Designing an antibody Fv against YuzD

A surface that mixes charged side chains with exposed nonpolar ones poses a chemical problem: a binder must cover the greasy parts without stranding a charge away from water or a partner. The target here, the disulfide oxidoreductase YuzD from Bacillales, presents such a surface across its helices and loops. All structures and effects on binding described here come from a predictive model, not from experiments.

Target: MGVKVTVYGSDVRCASCVNAPGSKETYEWIQAAIARKYGEKAAISYSYFDINRDDQPDADDTLLEQLQSDELFYPLVLVEEEIVGEGSPRLKPIYKALESHGIAEPSST

Starting Fv: VH: QVQLKQSGAELMKPGASVKISCKATGYTSDDLIMEWVKQRPGHGLEWIGEIYLDVDLINYNEKFKGKATLTADTSSNTAYMQLSSLTSEDSAVYYCARKVMGSSGGILSFVFDFWGQGTSVTVSS VL: DIQLTQSPASLSASVGETVTITCRASGNIDNKLAWYQQKQGKSPQLLVYNANNLADGVPSRFSGSGSGTQYSLKINSLQPEDFGNYYCQHAGPFLSTFGGGTKLELK

A model of the two together, with the target as the first chain:
Amino acid sequence: MGVKVTVYGSDVRCASCVNAPGSKETYEWIQAAIARKYGEKAAISYSYFDINRDDQPDADDTLLEQLQSDELFYPLVLVEEEIVGEGSPRLKPIYKALESHGIAEPSST
Amino acid sequence: QVQLKQSGAELMKPGASVKISCKATGYTSDDLIMEWVKQRPGHGLEWIGEIYLDVDLINYNEKFKGKATLTADTSSNTAYMQLSSLTSEDSAVYYCARKVMGSSGGILSFVFDFWGQGTSVTVSS
Amino acid sequence: DIQLTQSPASLSASVGETVTITCRASGNIDNKLAWYQQKQGKSPQLLVYNANNLADGVPSRFSGSGSGTQYSLKINSLQPEDFGNYYCQHAGPFLSTFGGGTKLELK
């Protein structure tokens, strides 16, 4: 497919996090931001895993356990196998990781 | 506390270009998003465009493509807007503002929480 | 593209009155609406975000409401410092638009 972008998140809000953006909404924002910079036809594939489901064979079970035990914080963002954001992901680490895997902006002219 | 300081007023001739600066000071995160807004007397607020300083992502209101050019110096947290081919229609106060994500109940939205003092541009007729 | 229609364009009121300003979106914006106050000669300042959340330091006499395409800003018991211009705004991650504004004047 292409360079993988993976997000682990939850639809369930914690009681102390009522004002935080949702993980699905963050995932959609990340996709839109990547498309704005690299184009919609860039060789990037997206996956989303819910940390509260146990029927996800492609999910990393170690990451799921770490997120469930608060060793890592969702939304967790990976480019390939590299964690590039957790809790409050930012665009710069995501873009840097994509470029290190060969993703380039369309012609700058 | 974040503060946005804009460059001073400009008196320009038709056909010239002008470059306005906006510097963010105080605590700022690595994800500074700078917005530009035009206000002519009696015309309200018009959104011009924005620049994500850290990643040099730029979005324009279609109306201002070709008129406005946005750039930034990320090391100094300074954004710039250049207005080209000035006419009397470009006489206005120009504001910069910081955009941040606002949320409530998991709804993602964006707001302009701090504004610069404005830069008056007057194009002589 | 979303267009915002703000009404009334101008409003006169006395101190102590309650006023309501409306903002209609050309399509559903899912409460992604902000309100700004601009006093004469000053920069705009954020009042309300996400349709109904007050920004820090905004007096409780201000309240926002609405959903879908119809939104309102209500100012209870007007104070002298409340006169000026009010703008609604819809801002997405990559696009923004403002309403036409409402001038609130002392009667």
């Amino acid at each position: 497919m292409g360079v993988k972008v993976t997000v682990y998140g939850s639809d369930v809000r914690c009681a102390s996090c009522v004002n935080a953006p949702g993980s699905k909404e963050t995932y959609e924002w990340i996709q839109a931001a990547i498309a704005r910079k690299y184009g919609e036809k860039a060789a990037i594939s997206y996956s989303y895993f819910d940390i509260n489901r146990d029927d996800q064979p492609d999910a990393d079970d170690t990451l799921l356990e770490q997120l469930q035990s608060d060793e890592l914080f969702y939304p967790l963002v990976l480019v390939e196998e590299e964690i590039v954001g957790e809790g409050s992901p930012r665009l710069k680490p995501i873009y840097k990781a994509l470029e290190s895997h060969g993703i380039a902006e369309p012609s700058s002219t | 506390q974040v503060q946005l300081k804009q460059s001073g007023a400009e008196l320009m001739k038709p056909g010239a270009s002008v470059k306005i600066s906006c510097k963010a000071t105080g605590y700022t995160s690595d994800d500074l998003i700078m917005e530009w807004v035009k206000q002519r007397p009696g015309h309200g607020l018009e959104w011009i465009g924005e620049i994500y300083l850290d990643v040099d992502l730029i979005n324009y209101n279609e109306k201002f493509k070709g008129k406005a050019t946005l750039t930034a110096d990320t090391s100094s947290n300074t954004a710039y807007m250049q207005l080209s081919s000035l006419t009397s229609e470009d006489s206005a106060v120009y504001y910069c503002a910081r955009k941040v994500m606002g949320s409530s109940g998991g709804i993602l939205s964006f707001v302009f929480d701090f504004w610069g003092q404005g830069t008056s541009v007057t194009v002589s007729s | 593209d979303i267009q915002l229609t703000q009404s009334p364009a101008s409003l006169s009121a006395s101190v102590g009155e309650t006023v309501t300003i409306t903002c209609r979106a050309s399509g559903n914006i899912d409460n992604k609406l902000a309100w700004y106050q601009q006093k004469q000669g000053k920069s705009p300042q954020l009042l309300v975000y996400n349709a109904n959340n007050l920004a820090d330091g905004v007096p409780s006499r201000f309240s926002g409401s609405g959903s879908g395409t119809q939104y309102s800003l209500k100012i209870n018991s007007l104070q002298p410092e409340d006169f000026g211009n009010y703008y609604c705004q819809h801002a997405g991650p990559f696009l923004s638009t403002f309403g036409g504004g409402t001038k609130l004047e002392l009667k």

Numbering runs sequentially along each chain and follows no antibody scheme. Binder residues are labelled VH or VL, and each round is compared with the reference, the best design so far.

Round 1 makes VH S103G+I107Y, which is predicted to be tolerated, with about no change. VH S103 hydrogen-bonds to the backbone of target N19 and rests against P21. Glycine loses that side chain but bonds to N19 through its own backbone. The tyrosine only grazes target A20, P21, G22 and E25, where isoleucine grazes E25, so its bulk seems to add little. The starting design remains the reference.

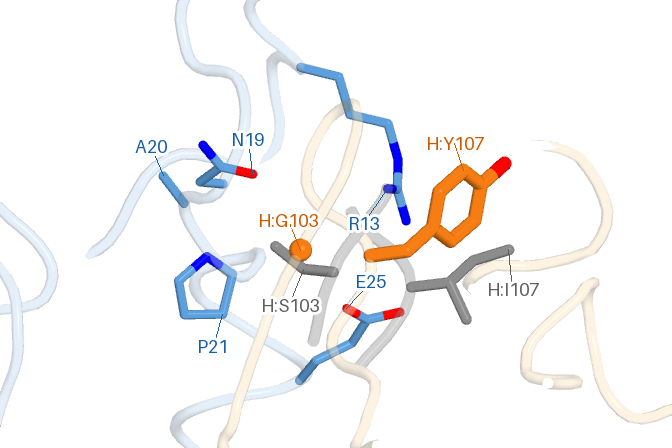
VH S103G+I107Y near target R13, N19, A20, P21 and E25, with old side chains in gray, new ones in orange and target residues in blue. Here and below, any dashes link polar atoms that lie close in one sampled model; some don't hold up in repeat predictions, and the text doesn't count them.

In round 2, VH Y52G+V55L is predicted to be severely damaging. In the reference, VH Y52 lies against target L91, while VH V55 contacts K92 and Y95 and makes a backbone hydrogen bond to K37. The model cannot place the variant reliably. Deleting the ring may leave a cavity, and leucine may crowd its neighbors. Neither mutation is kept.

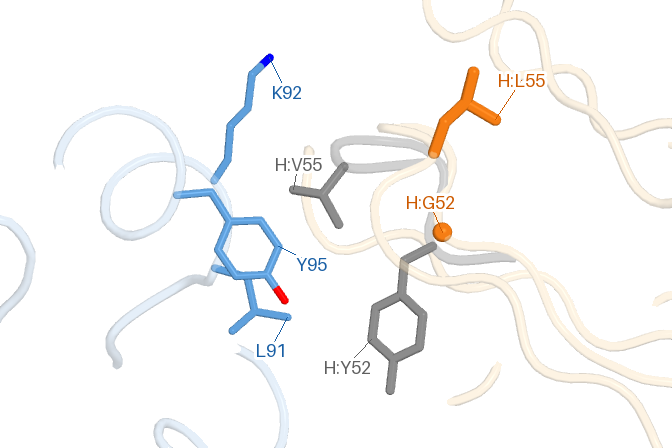
VH Y52G+V55L laid onto the earlier design's pose, beside target L91, K92 and Y95.

Round 3 combines VH S104W+L108R with VL P93M, and the calculation strongly disfavors it. VH L108 covers target P21, E25 and W29, VL P93 also touches W29, and VH S104 only brushes N19. No dependable pose emerges. Arginine on a largely nonpolar patch is a plausible cause, but either of the other enlargements could contribute. The reference stands.

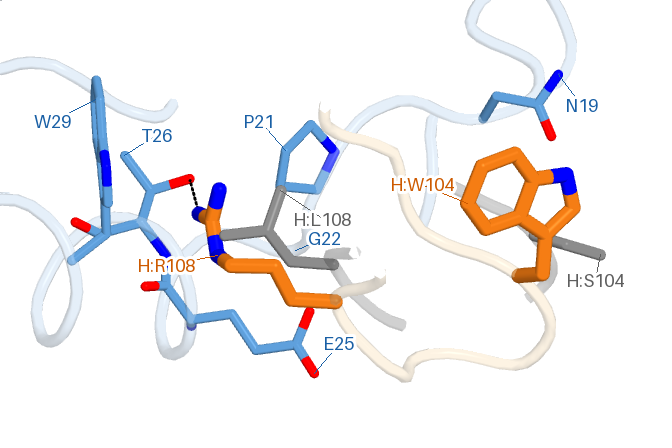
VH S104W+L108R near target N19, P21, E25 and W29.

Round 4, VH D54E with VL Y49M, is predicted to stabilize the complex. The aspartate hardly reaches target K92, whereas glutamate, one methylene longer, forms a salt bridge with it. VL position 49, in the framework, has no lasting target contact either way. Extra reach is the natural explanation, although the mutations are not tested apart. Both enter the reference.

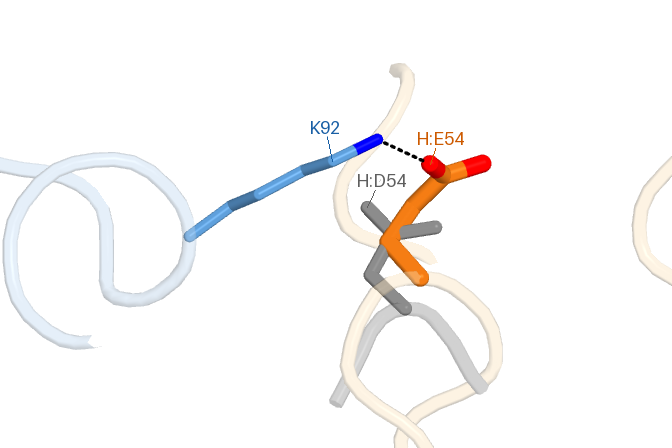
VH D54E beside target K92.

With VH D30N+G102Y+I107V, round 5 is much more likely to bind, by the model. Glycine at VH 102 makes no steady contact, but tyrosine lies against target N19 and hydrogen-bonds to it. VH 30 only skims target R90 in both this variant and the reference, as VH 107 does E25.

The interface also shifts. VH Y52 gains contact with target W29, and VH E54 moves its salt bridge to R90 while still leaning on K92. The bridge from VH D31 to R90 and the bond from VH V55 to K37 disappear. The new tyrosine is an appealing explanation, but the credit belongs to the set, which is carried forward whole.

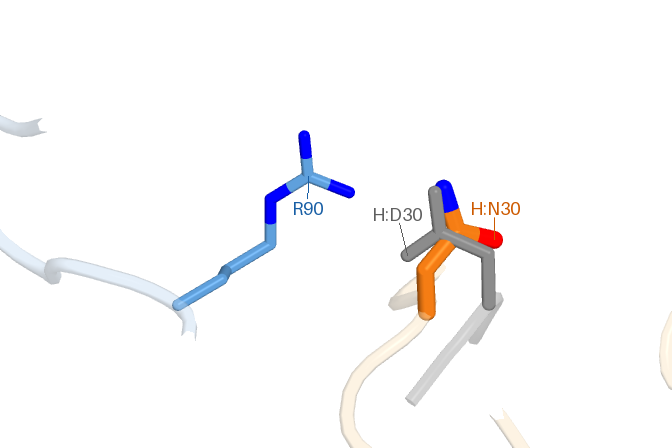
VH D30N beside target R90.

The calculation heavily disfavors round 6, VH Y52G+S103E, and yields no trustworthy pose. VH Y52 now rests on target W29, and VH S103 hydrogen-bonds to R13 and E25 as well as N19. Glutamate could be repelled by E25, yet Y52G also appears in round 2 and may be enough to explain the loss. The pair is dropped.

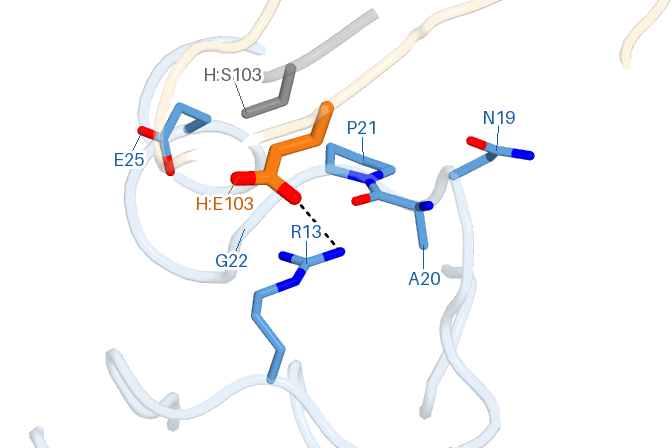
VH S103E among target R13, N19, A20, P21 and E25.

Round 7 pairs VH M101Y with VL F94W and is predicted to destabilize the complex greatly. VH M101 fits against target P21 and W29, and VL F94 against W29, A32 and R36. The variant's position is uncertain, so its contacts are unknown, but bulkier rings may overfill the space around W29. The reference is unchanged.

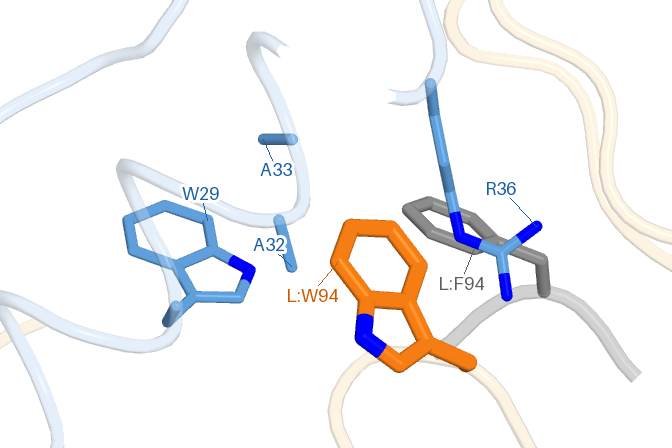
VL F94W near target W29, A32, A33 and R36.

VH L57V+Y102W, in round 8, is far less likely to bind, by the model, which finds no convincing placement. Valine may be too short to match the contact of VH L57 with target R36. Tryptophan changes the ring shape and hydrogen-bonding geometry that VH Y102 offers target N19. Both are discarded.

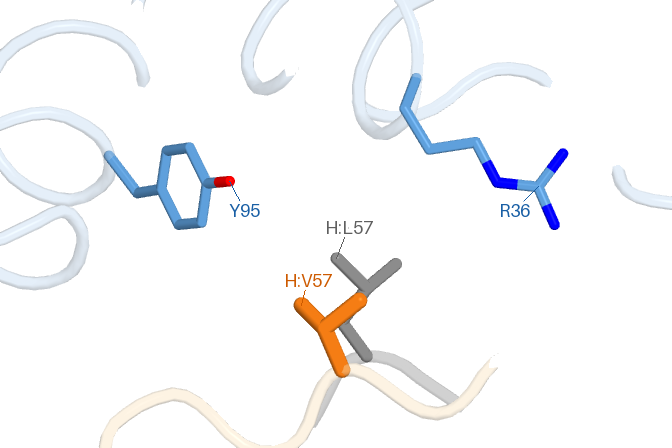
VH L57V near target R36 and Y95.

Round 9 introduces VH Y52F+L108F, predicted to be advantageous. Without its hydroxyl, the ring at VH 52 touches target L91 as well as W29. At VH 108, leucine by now contacts only P21 and E25, while phenylalanine also reaches W29. Fuller nonpolar coverage of this patch probably helps. VH D31 regains its salt bridge to R90, although VH E54 loses its packing on K92 and VH S103 loses one of its backbone bonds to N19. This becomes the reference.

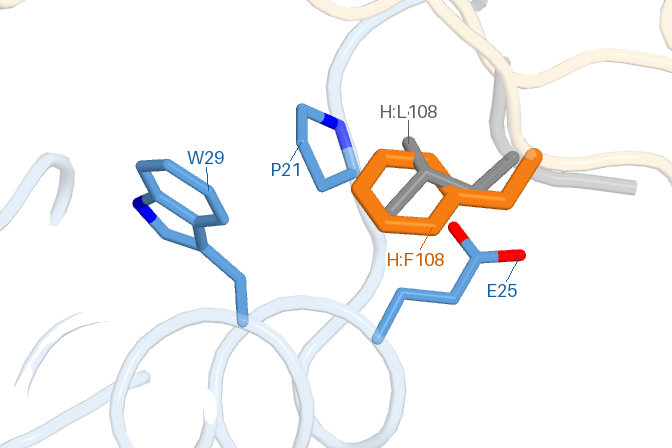
VH L108F against target P21, E25 and W29.

For round 10, VH D31I+L57R with VL F94Y is predicted to be highly damaging, with no reliable pose. VH D31 pairs with target R90 and hydrogen-bonds to the L91 backbone, and isoleucine's side chain can do neither. Arginine at VH 57 would put a positive charge beside target R36, and VL Y94 would add a hydroxyl near W29 and A32. Any of these could matter, and none is retained.

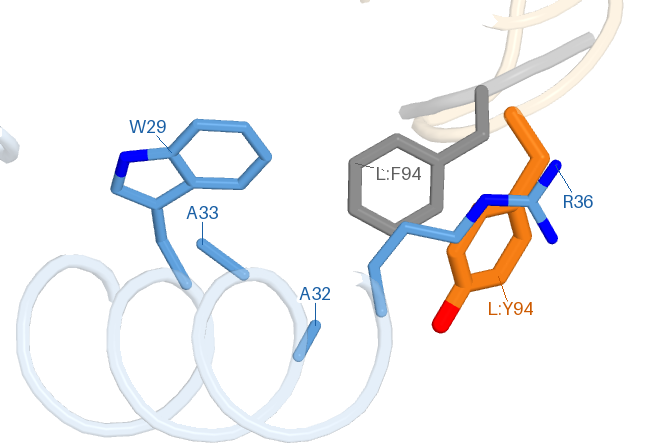
VL F94Y laid onto the earlier design's pose, near target W29, A32, A33 and R36.

Round 11, VH M101W+Y102Q, is disfavored by the calculation. Tryptophan still contacts target P21 and W29, and glutamine still lies against N19. Since the partners are unchanged, the contacts do not explain the decline. The reference holds.

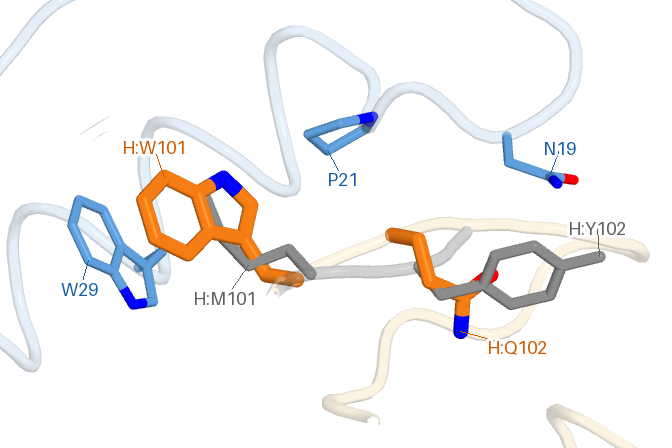
VH M101W+Y102Q beside target N19, P21 and W29.

In round 12, VH S103H+S104T is predicted to destabilize the complex severely. Serine's small hydroxyl at VH 103 bonds to target R13 and E25, an arrangement that histidine may be too large to copy. VH S104 has only a glancing contact with N19, though threonine could constrain the loop. The variant has no settled pose and is set aside.

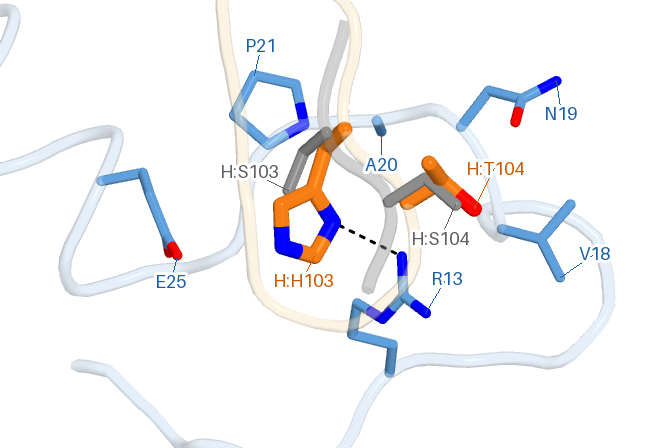
VH S103H+S104T near target R13, N19, P21 and E25.

Round 13 brings VH S104P+F110Y, which is much less likely to bind, by the model. VH F110 sits against target W29, but tyrosine scarcely touches it. Proline, like serine, only brushes N19. VH F52 and M101 also lose W29, and VH Y102 loses N19, despite new contacts from VH E54 to K92 and from VH V55 and L57 to K37. The hydroxyl or a stiffened loop may displace the binder, and neither mutation is adopted.

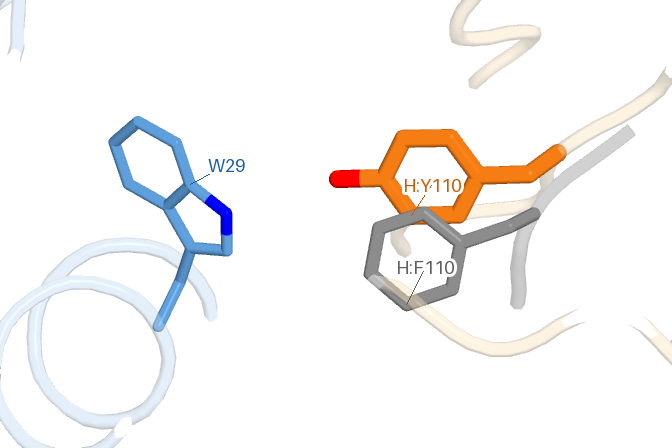
VH F110Y beside target W29.

The calculation strongly disfavors round 14, VH F52Y+M101R+F108L. The reversions at VH 52 and 108 both lose contact with target W29. Arginine at VH 101 still touches P21 and W29, but brings a charge to a nonpolar surface. VH D31 loses its bridge to R90, while VH E54 returns to K92. The result is consistent with round 9, although the arginine confounds the comparison. The reference stays.

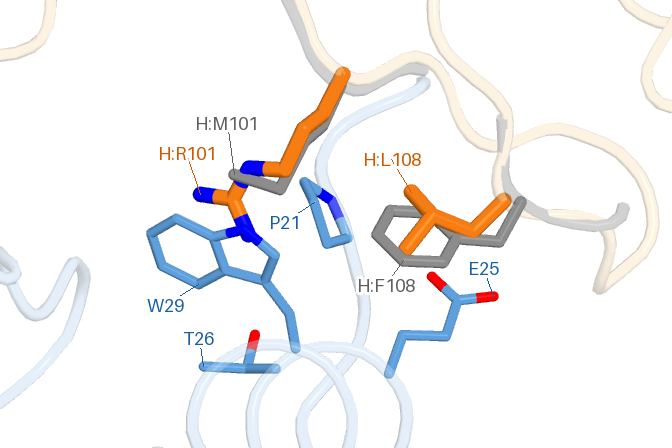
VH M101R+F108L near target P21, E25, T26 and W29.

Round 15, VH Y102F+S103T, is predicted to be very damaging. Phenylalanine keeps the contact with target N19. Threonine, however, rests on P21 and loses serine's hydrogen bonds to R13, E25 and N19, while VH F108 slips off P21. The added methyl may disrupt this polar network, though the missing tyrosine hydroxyl cannot be excluded. The pair is rejected.

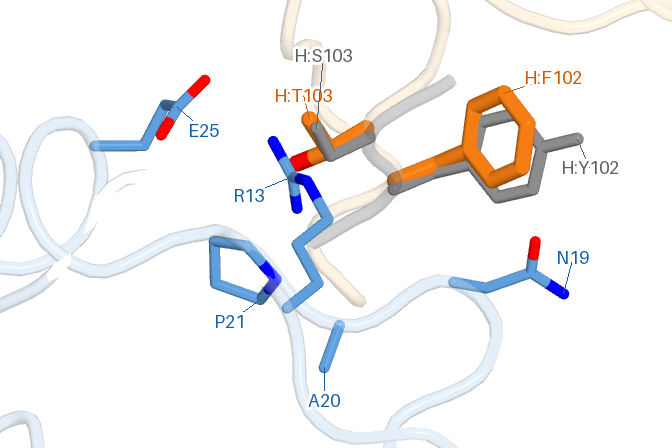
VH Y102F+S103T near target R13, N19, A20, P21 and E25.

The best design overall is that of round 9, carrying VH D30N+Y52F+D54E+G102Y+I107V+L108F and VL Y49M. It is predicted to be far more likely to bind than the start, and its interface is modelled with confidence.

Final Fv: VH: QVQLKQSGAELMKPGASVKISCKATGYTSNDLIMEWVKQRPGHGLEWIGEIFLEVDLINYNEKFKGKATLTADTSSNTAYMQLSSLTSEDSAVYYCARKVMYSSGGVFSFVFDFWGQGTSVTVSS VL: DIQLTQSPASLSASVGETVTITCRASGNIDNKLAWYQQKQGKSPQLLVMNANNLADGVPSRFSGSGSGTQYSLKINSLQPEDFGNYYCQHAGPFLSTFGGGTKLELK

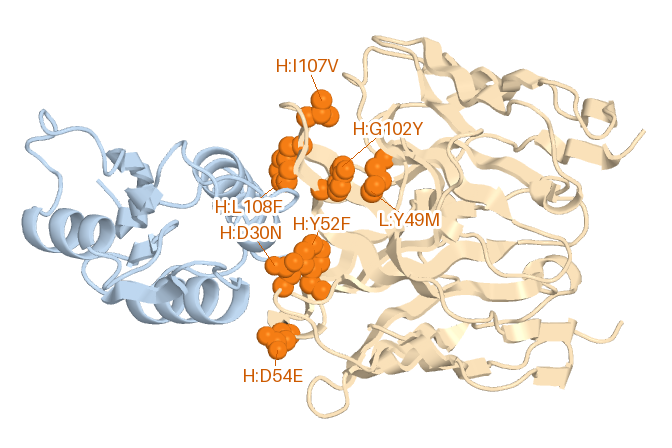
The final complex, with the target in pale blue, the binder in pale orange and side chains that differ from the start as orange spheres.

The predictions favor a close-fitting nonpolar cover over target W29 and nearby P21 and L91, supplied by phenylalanines at VH 52, 108 and 110 and VL 94, together with VH M101 and VL P93. Beside it, they favor tyrosine at VH 102 against target N19 and a small serine at VH 103 bonding to R13 and E25. Acidic VH D31 and E54 meet target R90, aliphatic VH V55 covers L91, K92 and Y95, and VH L57 and N59 engage R36.

They disfavor designs that remove the ring at VH 52, enlarge VH 101 or 103 or VL 94, or bring hydroxyls or positive charges into the cover around W29. Because mutations are always tested in groups, these preferences are inferences about individual positions.